# Side-chain edits in a minibinder for RNA polymerase subunit omega

The target was omega, a small subunit of bacterial DNA-directed RNA polymerase.

Target sequence: MARVTVDDCLKRIPNRFQMTLAAAHRARQLANGATPLVDPEKHKPTVVALKEMGAGKVGLEVLNRGQA

Starting binder, a helical protein of 93 residues: SHPYTEIVKLMVDFIKDLLKEDEEAAEEARHFLKGNLEKAQQKGLSPALIRALQKLIAKVKELIKNGLSPAAVKKIGNEVERIGAEFAREMNQ

The two are predicted to dock like this:
Amino acid sequence: MARVTVDDCLKRIPNRFQMTLAAAHRARQLANGATPLVDPEKHKPTVVALKEMGAGKVGLEVLNRGQA
Amino acid sequence: SHPYTEIVKLMVDFIKDLLKEDEEAAEEARHFLKGNLEKAQQKGLSPALIRALQKLIAKVKELIKNGLSPAAVKKIGNEVERIGAEFAREMNQ
Repeated sequence: MARVTVDDCLKRIPNRFQMTLAAAHRARQLANGATPLVDPEKHKPTVVALKEMGAGKVGLEVLNRGQA
Repeated sequence: SHPYTEIVKLMVDFIKDLLKEDEEAAEEARHFLKGNLEKAQQKGLSPALIRALQKLIAKVKELIKNGLSPAAVKKIGNEVERIGAEFAREMNQ
């Protein structure tokens, strides 16, 4: 894909379920106004989250925050 | 006592959004649904749910082959939501 592939994300987080959960959680943060860690390039929060994760900017730590 | 309800809702919304994007994003949604299938198999969730997840993954594959028509994307998105809710209910048990 022209953006970031699932394969790139899986290299960093080999568990598909955990990877999906982390990406979904990050996408929610971005939709709520969190600052993107990569150039969003007009992409929706879902793709931006995948770009961040594939670039190594975000990982499983998004799940450990306990943030409401 | 329902730890998976919000988690799965986030996953479902994420997957539905990918299906609306383009063929490459829809292919990624298929991989994420495979993650739910793998988890259902690991946890020994009901055979009916496992079969529903398998069929849903196949339907997304056909959706991609058929060019992501808006009507088909909407229909499959509704199935993702329904099957996701069932997945969450079984995971919460």

The site on omega was mostly helical. It combined a largely nonpolar surface, including Val6, Phe17, Thr20, Leu21, Ala23, Ala24 and Leu50, with the positive charges of Arg3, Arg16, Arg28 and Lys44. Every structure and binding outcome here was a prediction from a modeled interface, not a measurement.

## 1. E21T/E28V

The binder's Glu21, in helix 1, lay against target Lys44, and its Glu28, in helix 2, against target Val6. With E21T/E28V, predicted binding improved, and both edits were carried forward.

Thr21 hydrogen-bonded to Lys44, while Val28 touched target Val6 and Leu50. Binder Asp17 gained a salt bridge to Lys44 and a hydrogen bond to target Thr46. Better polar pairing and nonpolar packing could each have helped.

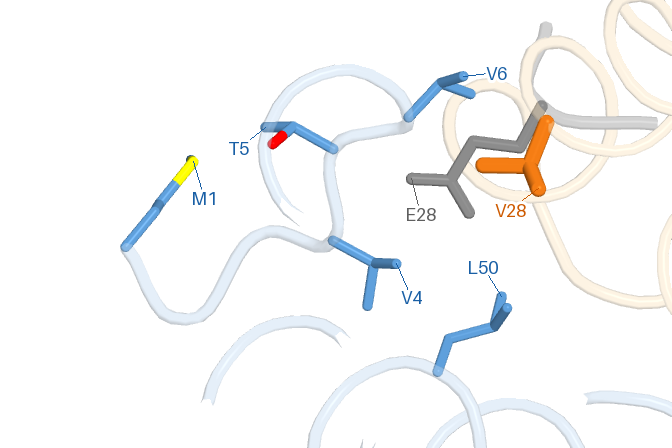
E28V near target Val6 and Leu50, with the old side chain gray, the new one orange and target residues blue. Only one of the repeated predictions is pictured each time, with dashes for its possible hydrogen bonds; the description keeps to bonds found in a majority of the models.

## 2. F32W

Binder Phe32, in helix 2, rested on target Met19, Thr20, Ala23 and Leu50. Relative to the best design so far, F32W reduced predicted binding and was dropped.

Tryptophan touched the same four residues, so the contacts did not explain the loss. Its larger ring may have fitted less comfortably.

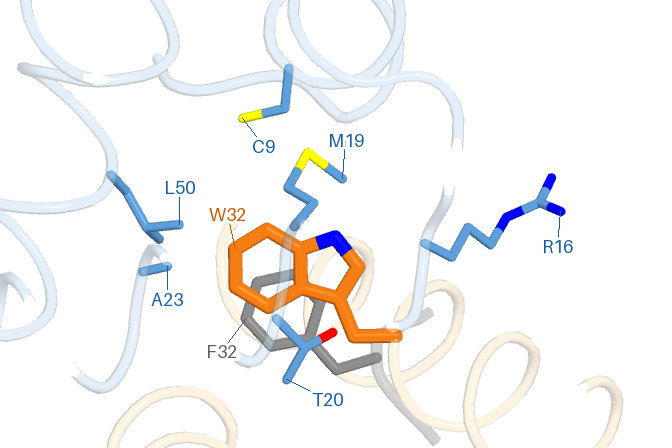
F32W beside target Met19, Thr20, Ala23 and Leu50.

## 3. T21E

T21E restored glutamate where binder Thr21 hydrogen-bonded to target Lys44. The computed verdict was detrimental, so threonine stayed.

Glutamate only grazed target Lys44 and Val47, and binder Asp17 lost its hydrogen bond to target Thr46. A short hydroxyl side chain apparently suited this spot better than a long acid, despite the lysine's opposite charge.

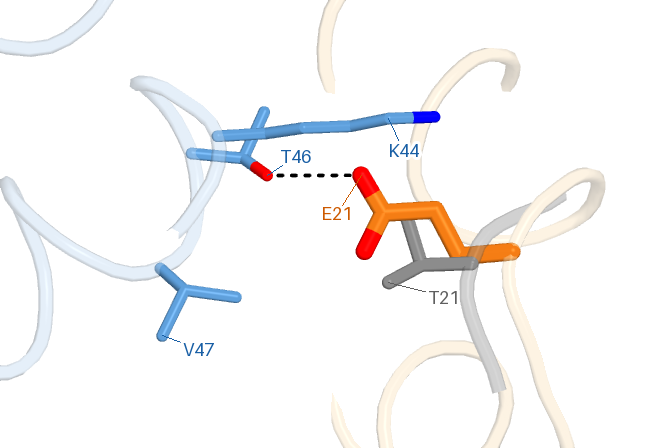
T21E near target Lys44, Thr46 and Val47.

## 4. M11E

M11E replaced a helix 1 methionine that contacted target Phe17, Thr20 and Leu21. Against the best design so far, its predicted binding was judged far worse, and it was discarded.

No reliable bound structure emerged. Burying a carboxylate on this mostly nonpolar patch would probably strip away its water without supplying a countercharge.

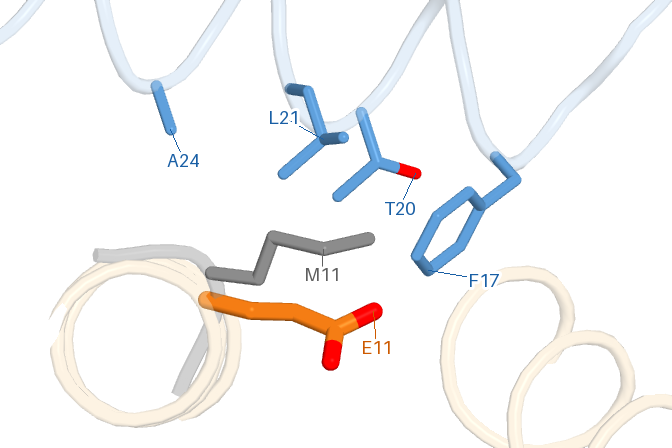
M11E with target Phe17, Thr20, Leu21 and Ala24.

## 5. E24K

Binder Glu24, in helix 2, touched target Arg3. With the charge reversal E24K, predicted binding held about steady, and glutamate was retained.

Lysine made no lasting target contact, suggesting that the interaction with Arg3 contributed little.

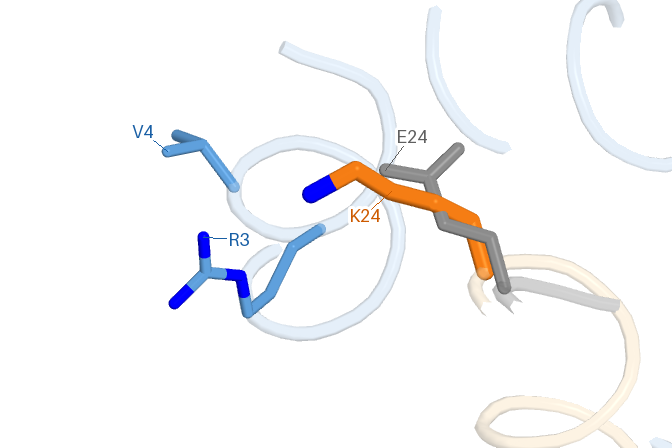
E24K near target Arg3 and Val4.

## 6. F87H

Binder Phe87 reached from helix 4 to target Phe17. The effect of F87H was to reduce predicted binding sharply, and it was set aside.

The design could not be placed confidently on the target. Histidine is aromatic but smaller and more polar, so it probably made a poor cover for Phe17.

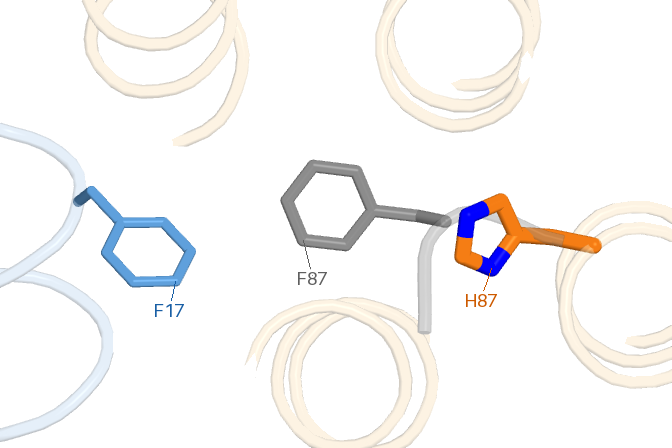
F87H, laid onto the earlier design's pose, beside target Phe17.

## 7. F14A/L18Q

In helix 1, binder Phe14 spanned target Ala23, Ala24, Ala27, Thr46 and Leu50, while binder Leu18 brushed the last two. For F14A/L18Q, the computed verdict was strongly detrimental, and neither edit was kept.

The bound arrangement became uncertain. Removing the ring may have left a cavity, and glutamine added polarity nearby, but their effects could not be separated.

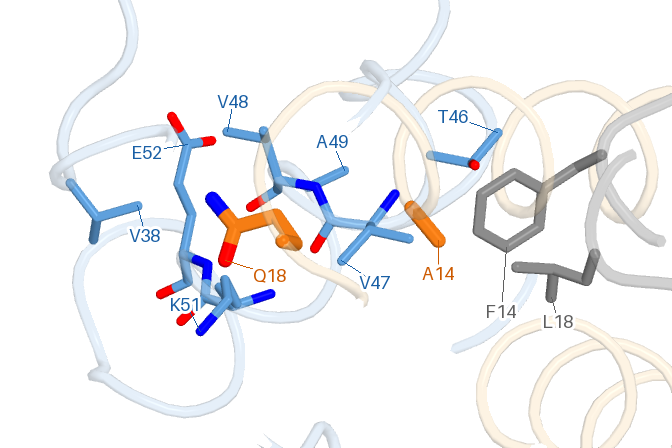
F14A/L18Q, superimposed on the earlier design's pose, near target Thr46, Val47 and Ala49.

## 8. A58K

A58K changed a helix 3 alanine that had no persistent contact with the target. Its predicted binding was judged roughly equivalent to that of the best design so far, and it was not adopted.

Lysine also found no partner, probably because the position lay away from the interface.

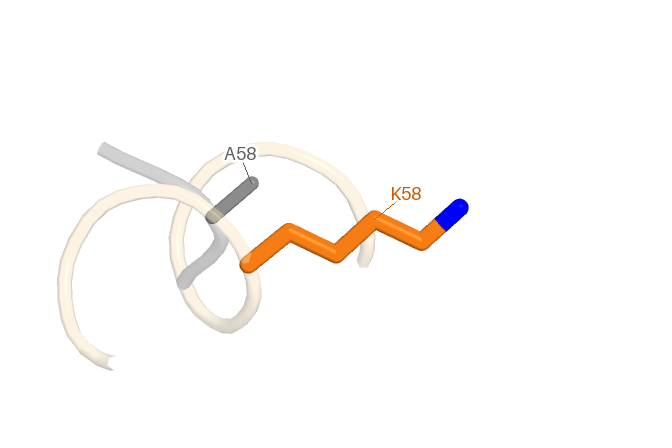
A58K, with no target residue close enough to be drawn.

## 9. L10F/D17L

In helix 1, binder Leu10 touched target Ala24, His25 and Arg28, and binder Asp17 bonded to target Lys44 and Thr46. With L10F/D17L, predicted binding weakened greatly, and the pair was dropped.

Phe10 met target Ala24, Ala27 and Arg28, whereas Leu17 merely skimmed Thr46. Binder Thr21 also lost Lys44. The broken polar network was a plausible cause, although this design did not isolate it.

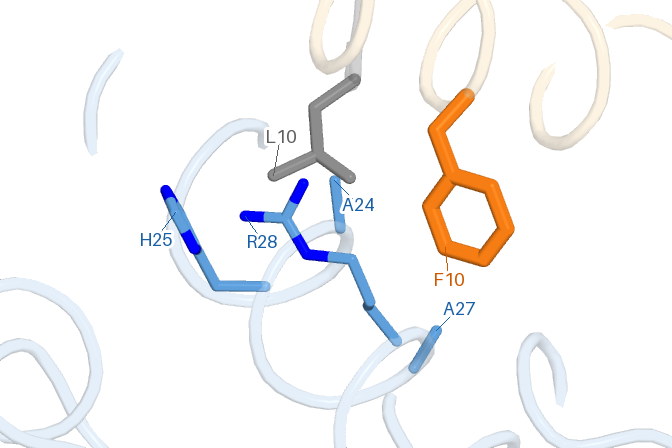
L10F beside target Ala24, His25, Ala27 and Arg28.

## 10. M11W

Binder Met11 lay across target Phe17, Thr20 and Leu21. Relative to the best design so far, M11W lowered predicted binding, so methionine remained.

Tryptophan kept Thr20 and Leu21 but missed Phe17, and binder Leu10 lost target Ala24 and His25. A flexible nonpolar chain seemed to follow this surface better than a rigid ring.

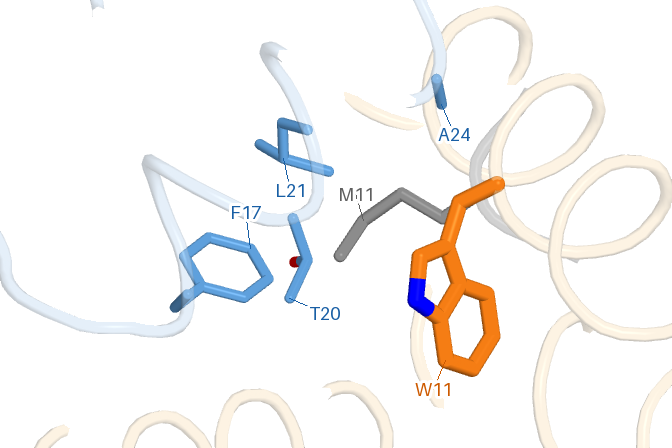
M11W with target Phe17, Thr20, Leu21 and Ala24.

## 11. I7P

I7P put proline early in helix 1, where isoleucine contacted target Leu21. The computed verdict was beneficial, and the edit joined E21T/E28V.

Proline scarcely reached Leu21, but binder Glu6 gained a salt bridge to target Arg28, and binder Asp22 a hydrogen bond to the backbone of target Met1. Proline is often tolerated near a helix's start, and here it may have adjusted how the helix sat.

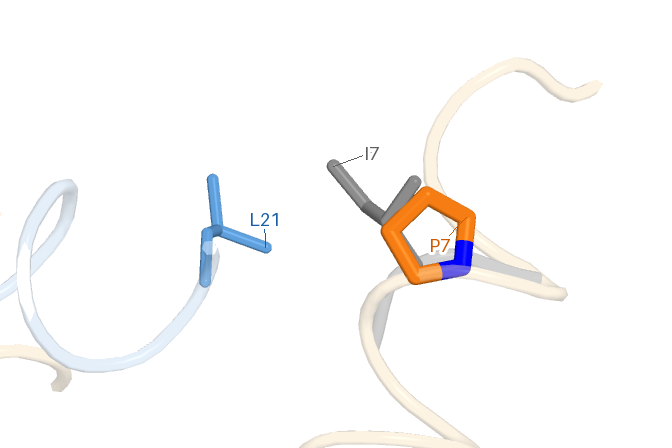
I7P beside target Leu21.

## 12. E6Q

E6Q neutralized the helix 1 glutamate paired with target Arg28. Its predicted binding was judged about equal to that of the best design so far, and Glu6 stayed.

Glutamine held no stable target contact, so the salt bridge by itself appeared dispensable.

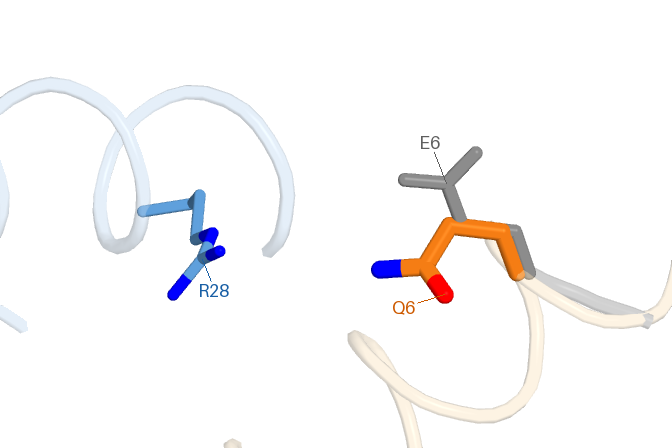
E6Q near target Arg28.

## 13. D17L

Binder Asp17 formed a salt bridge with target Lys44 and a hydrogen bond with target Thr46. With D17L alone, predicted binding fell steeply, and the edit was rejected.

Leucine still touched Thr46 but made neither bond. Binder Thr21 lost Lys44, and binder Asp22 its hydrogen bond to target Met1. Aspartate probably organized this polar cluster, and its removal could have been enough to account for design 9.

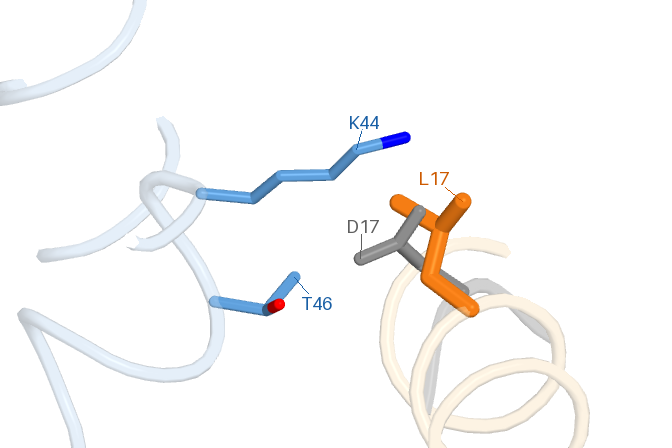
D17L beside target Lys44 and Thr46.

## 14. F32L

F32L substituted a branched side chain for the binder ring lying on target Met19, Thr20, Ala23 and Leu50. Its effect was to cut predicted binding severely, and it was not kept.

No dependable complex was obtained, leaving no contacts to explain the result. Since leucine is also nonpolar, shape may have mattered more than hydrophobicity.

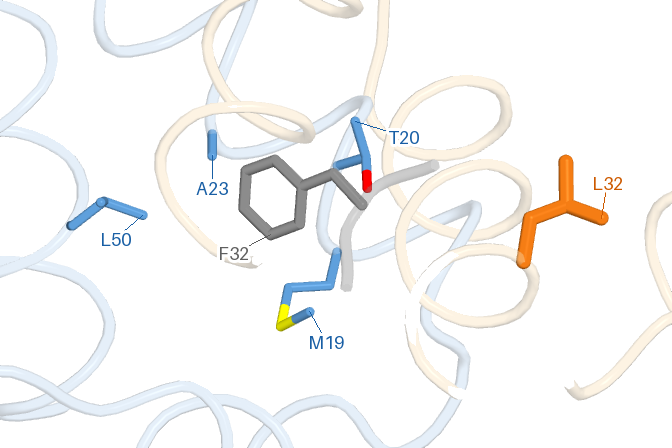
F32L, overlaid on the earlier design's pose, with target Met19, Thr20, Ala23 and Leu50.

## 15. D17Y

D17Y placed tyrosine where binder Asp17 linked target Lys44 and Thr46. The computed verdict was heavily detrimental, and aspartate was retained.

Tyrosine hydrogen-bonded to Lys44 but lacked the salt bridge and the bond to Thr46. Binder Thr21 lost Lys44 and binder Phe14 lost target Leu50, although binder His31 gained a hydrogen bond to target Arg16. As with leucine, a larger neutral residue apparently could not replace the compact acid.

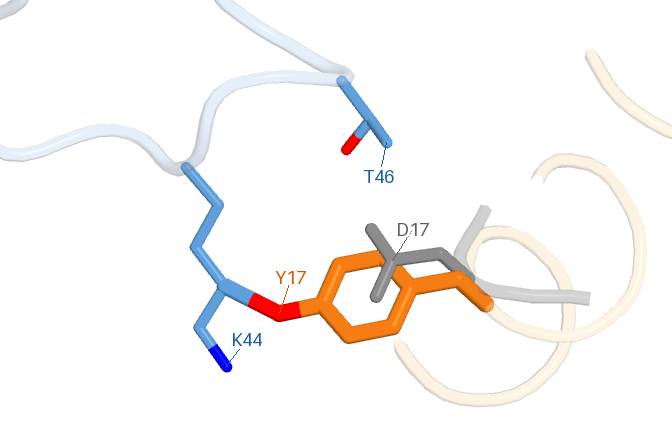
D17Y beside target Lys44 and Thr46.

## 16. F32A

F32A left a methyl group where binder Phe32 had covered target Met19, Thr20, Ala23 and Leu50. Against the best design so far, its predicted binding was judged far better, and it was carried forward.

Alanine touched only Thr20. However, binder Phe14 now also reached Thr20, and binder His31 lay against target Arg16 and hydrogen-bonded to it. Removing nearly all the bulk may have let the helices settle in a way that neither leucine nor the aromatic rings allowed. Size alone did not explain the series, since leucine had fared far worse than phenylalanine.

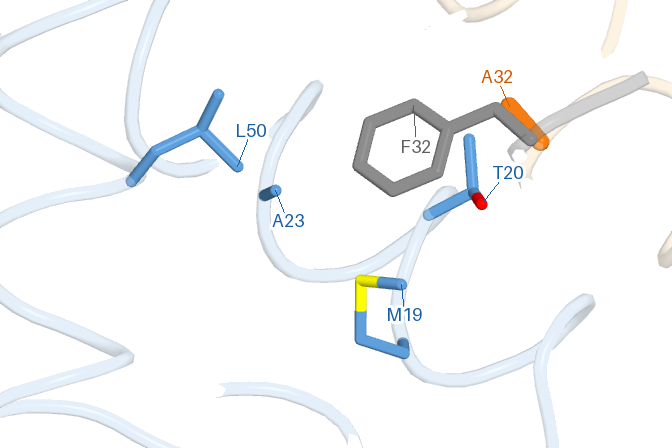
F32A with target Met19, Thr20, Ala23 and Leu50.

## 17. E6D/D22T

Binder Glu6 paired with target Arg28, and Asp22, in a binder loop, hydrogen-bonded to the backbone of target Met1. With E6D/D22T, predicted binding weakened greatly, and both edits were discarded.

Neither new residue kept a steady target contact. Binder Thr21 also lost target Lys44, and binder Asp17 lost its backbone hydrogen bond to that lysine. The tolerance of E6Q pointed toward the loop edit as the cause, but neither D22T nor E6D was tried alone.

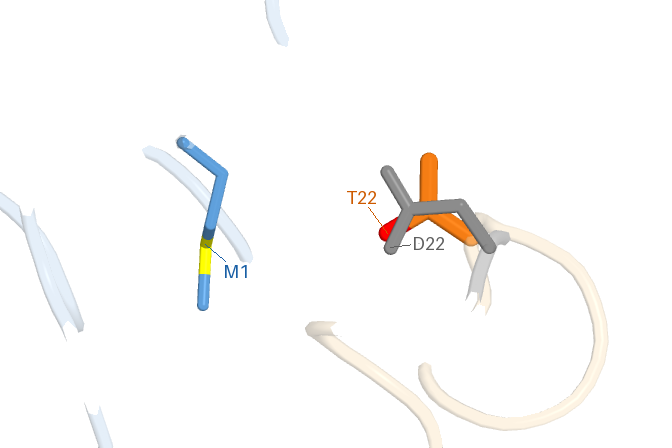
D22T near target Met1.

## What the target wants from a binder

The best design overall carried I7P/E21T/E28V/F32A. It had a confidently modeled interface and far better predicted binding than the start.

Final sequence: SHPYTEPVKLMVDFIKDLLKTDEEAAEVARHALKGNLEKAQQKGLSPALIRALQKLIAKVKELIKNGLSPAAVKKIGNEVERIGAEFAREMNQ

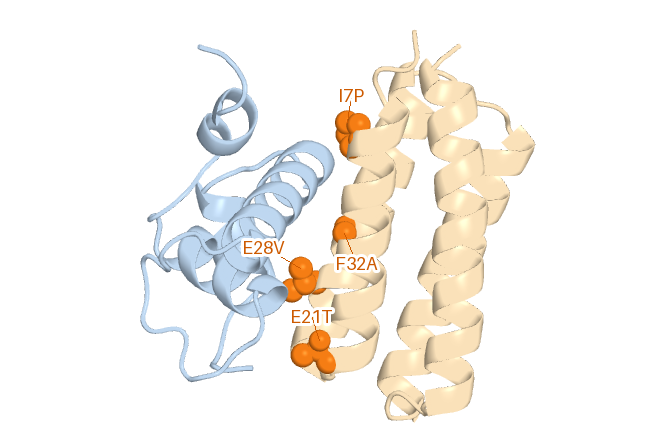
The whole final complex, with the target pale blue, the binder pale orange and the side chains that differ from the start as orange spheres.

The predictions favored a nonpolar center on the binder: flexible Met11 against target Phe17, Thr20 and Leu21, and Phe87 against Phe17. Binder Phe14 and Leu18 probably belonged to this center too, though they were only edited together. At binder position 32, alanine was preferred to every larger residue tried, and at position 7, proline to isoleucine.

Around target Lys44 and Thr46, the predictions favored short polar partners, namely the binder's charged Asp17 and hydroxyl-bearing Thr21. Binder Val28 and Asp22 were supported only by paired edits, while E6Q, E24K and A58K made little difference.

The predictions argued against charge or a bulky ring at binder position 11, histidine at 87, large neutral residues at 17, glutamate at 21 and bulk at 32.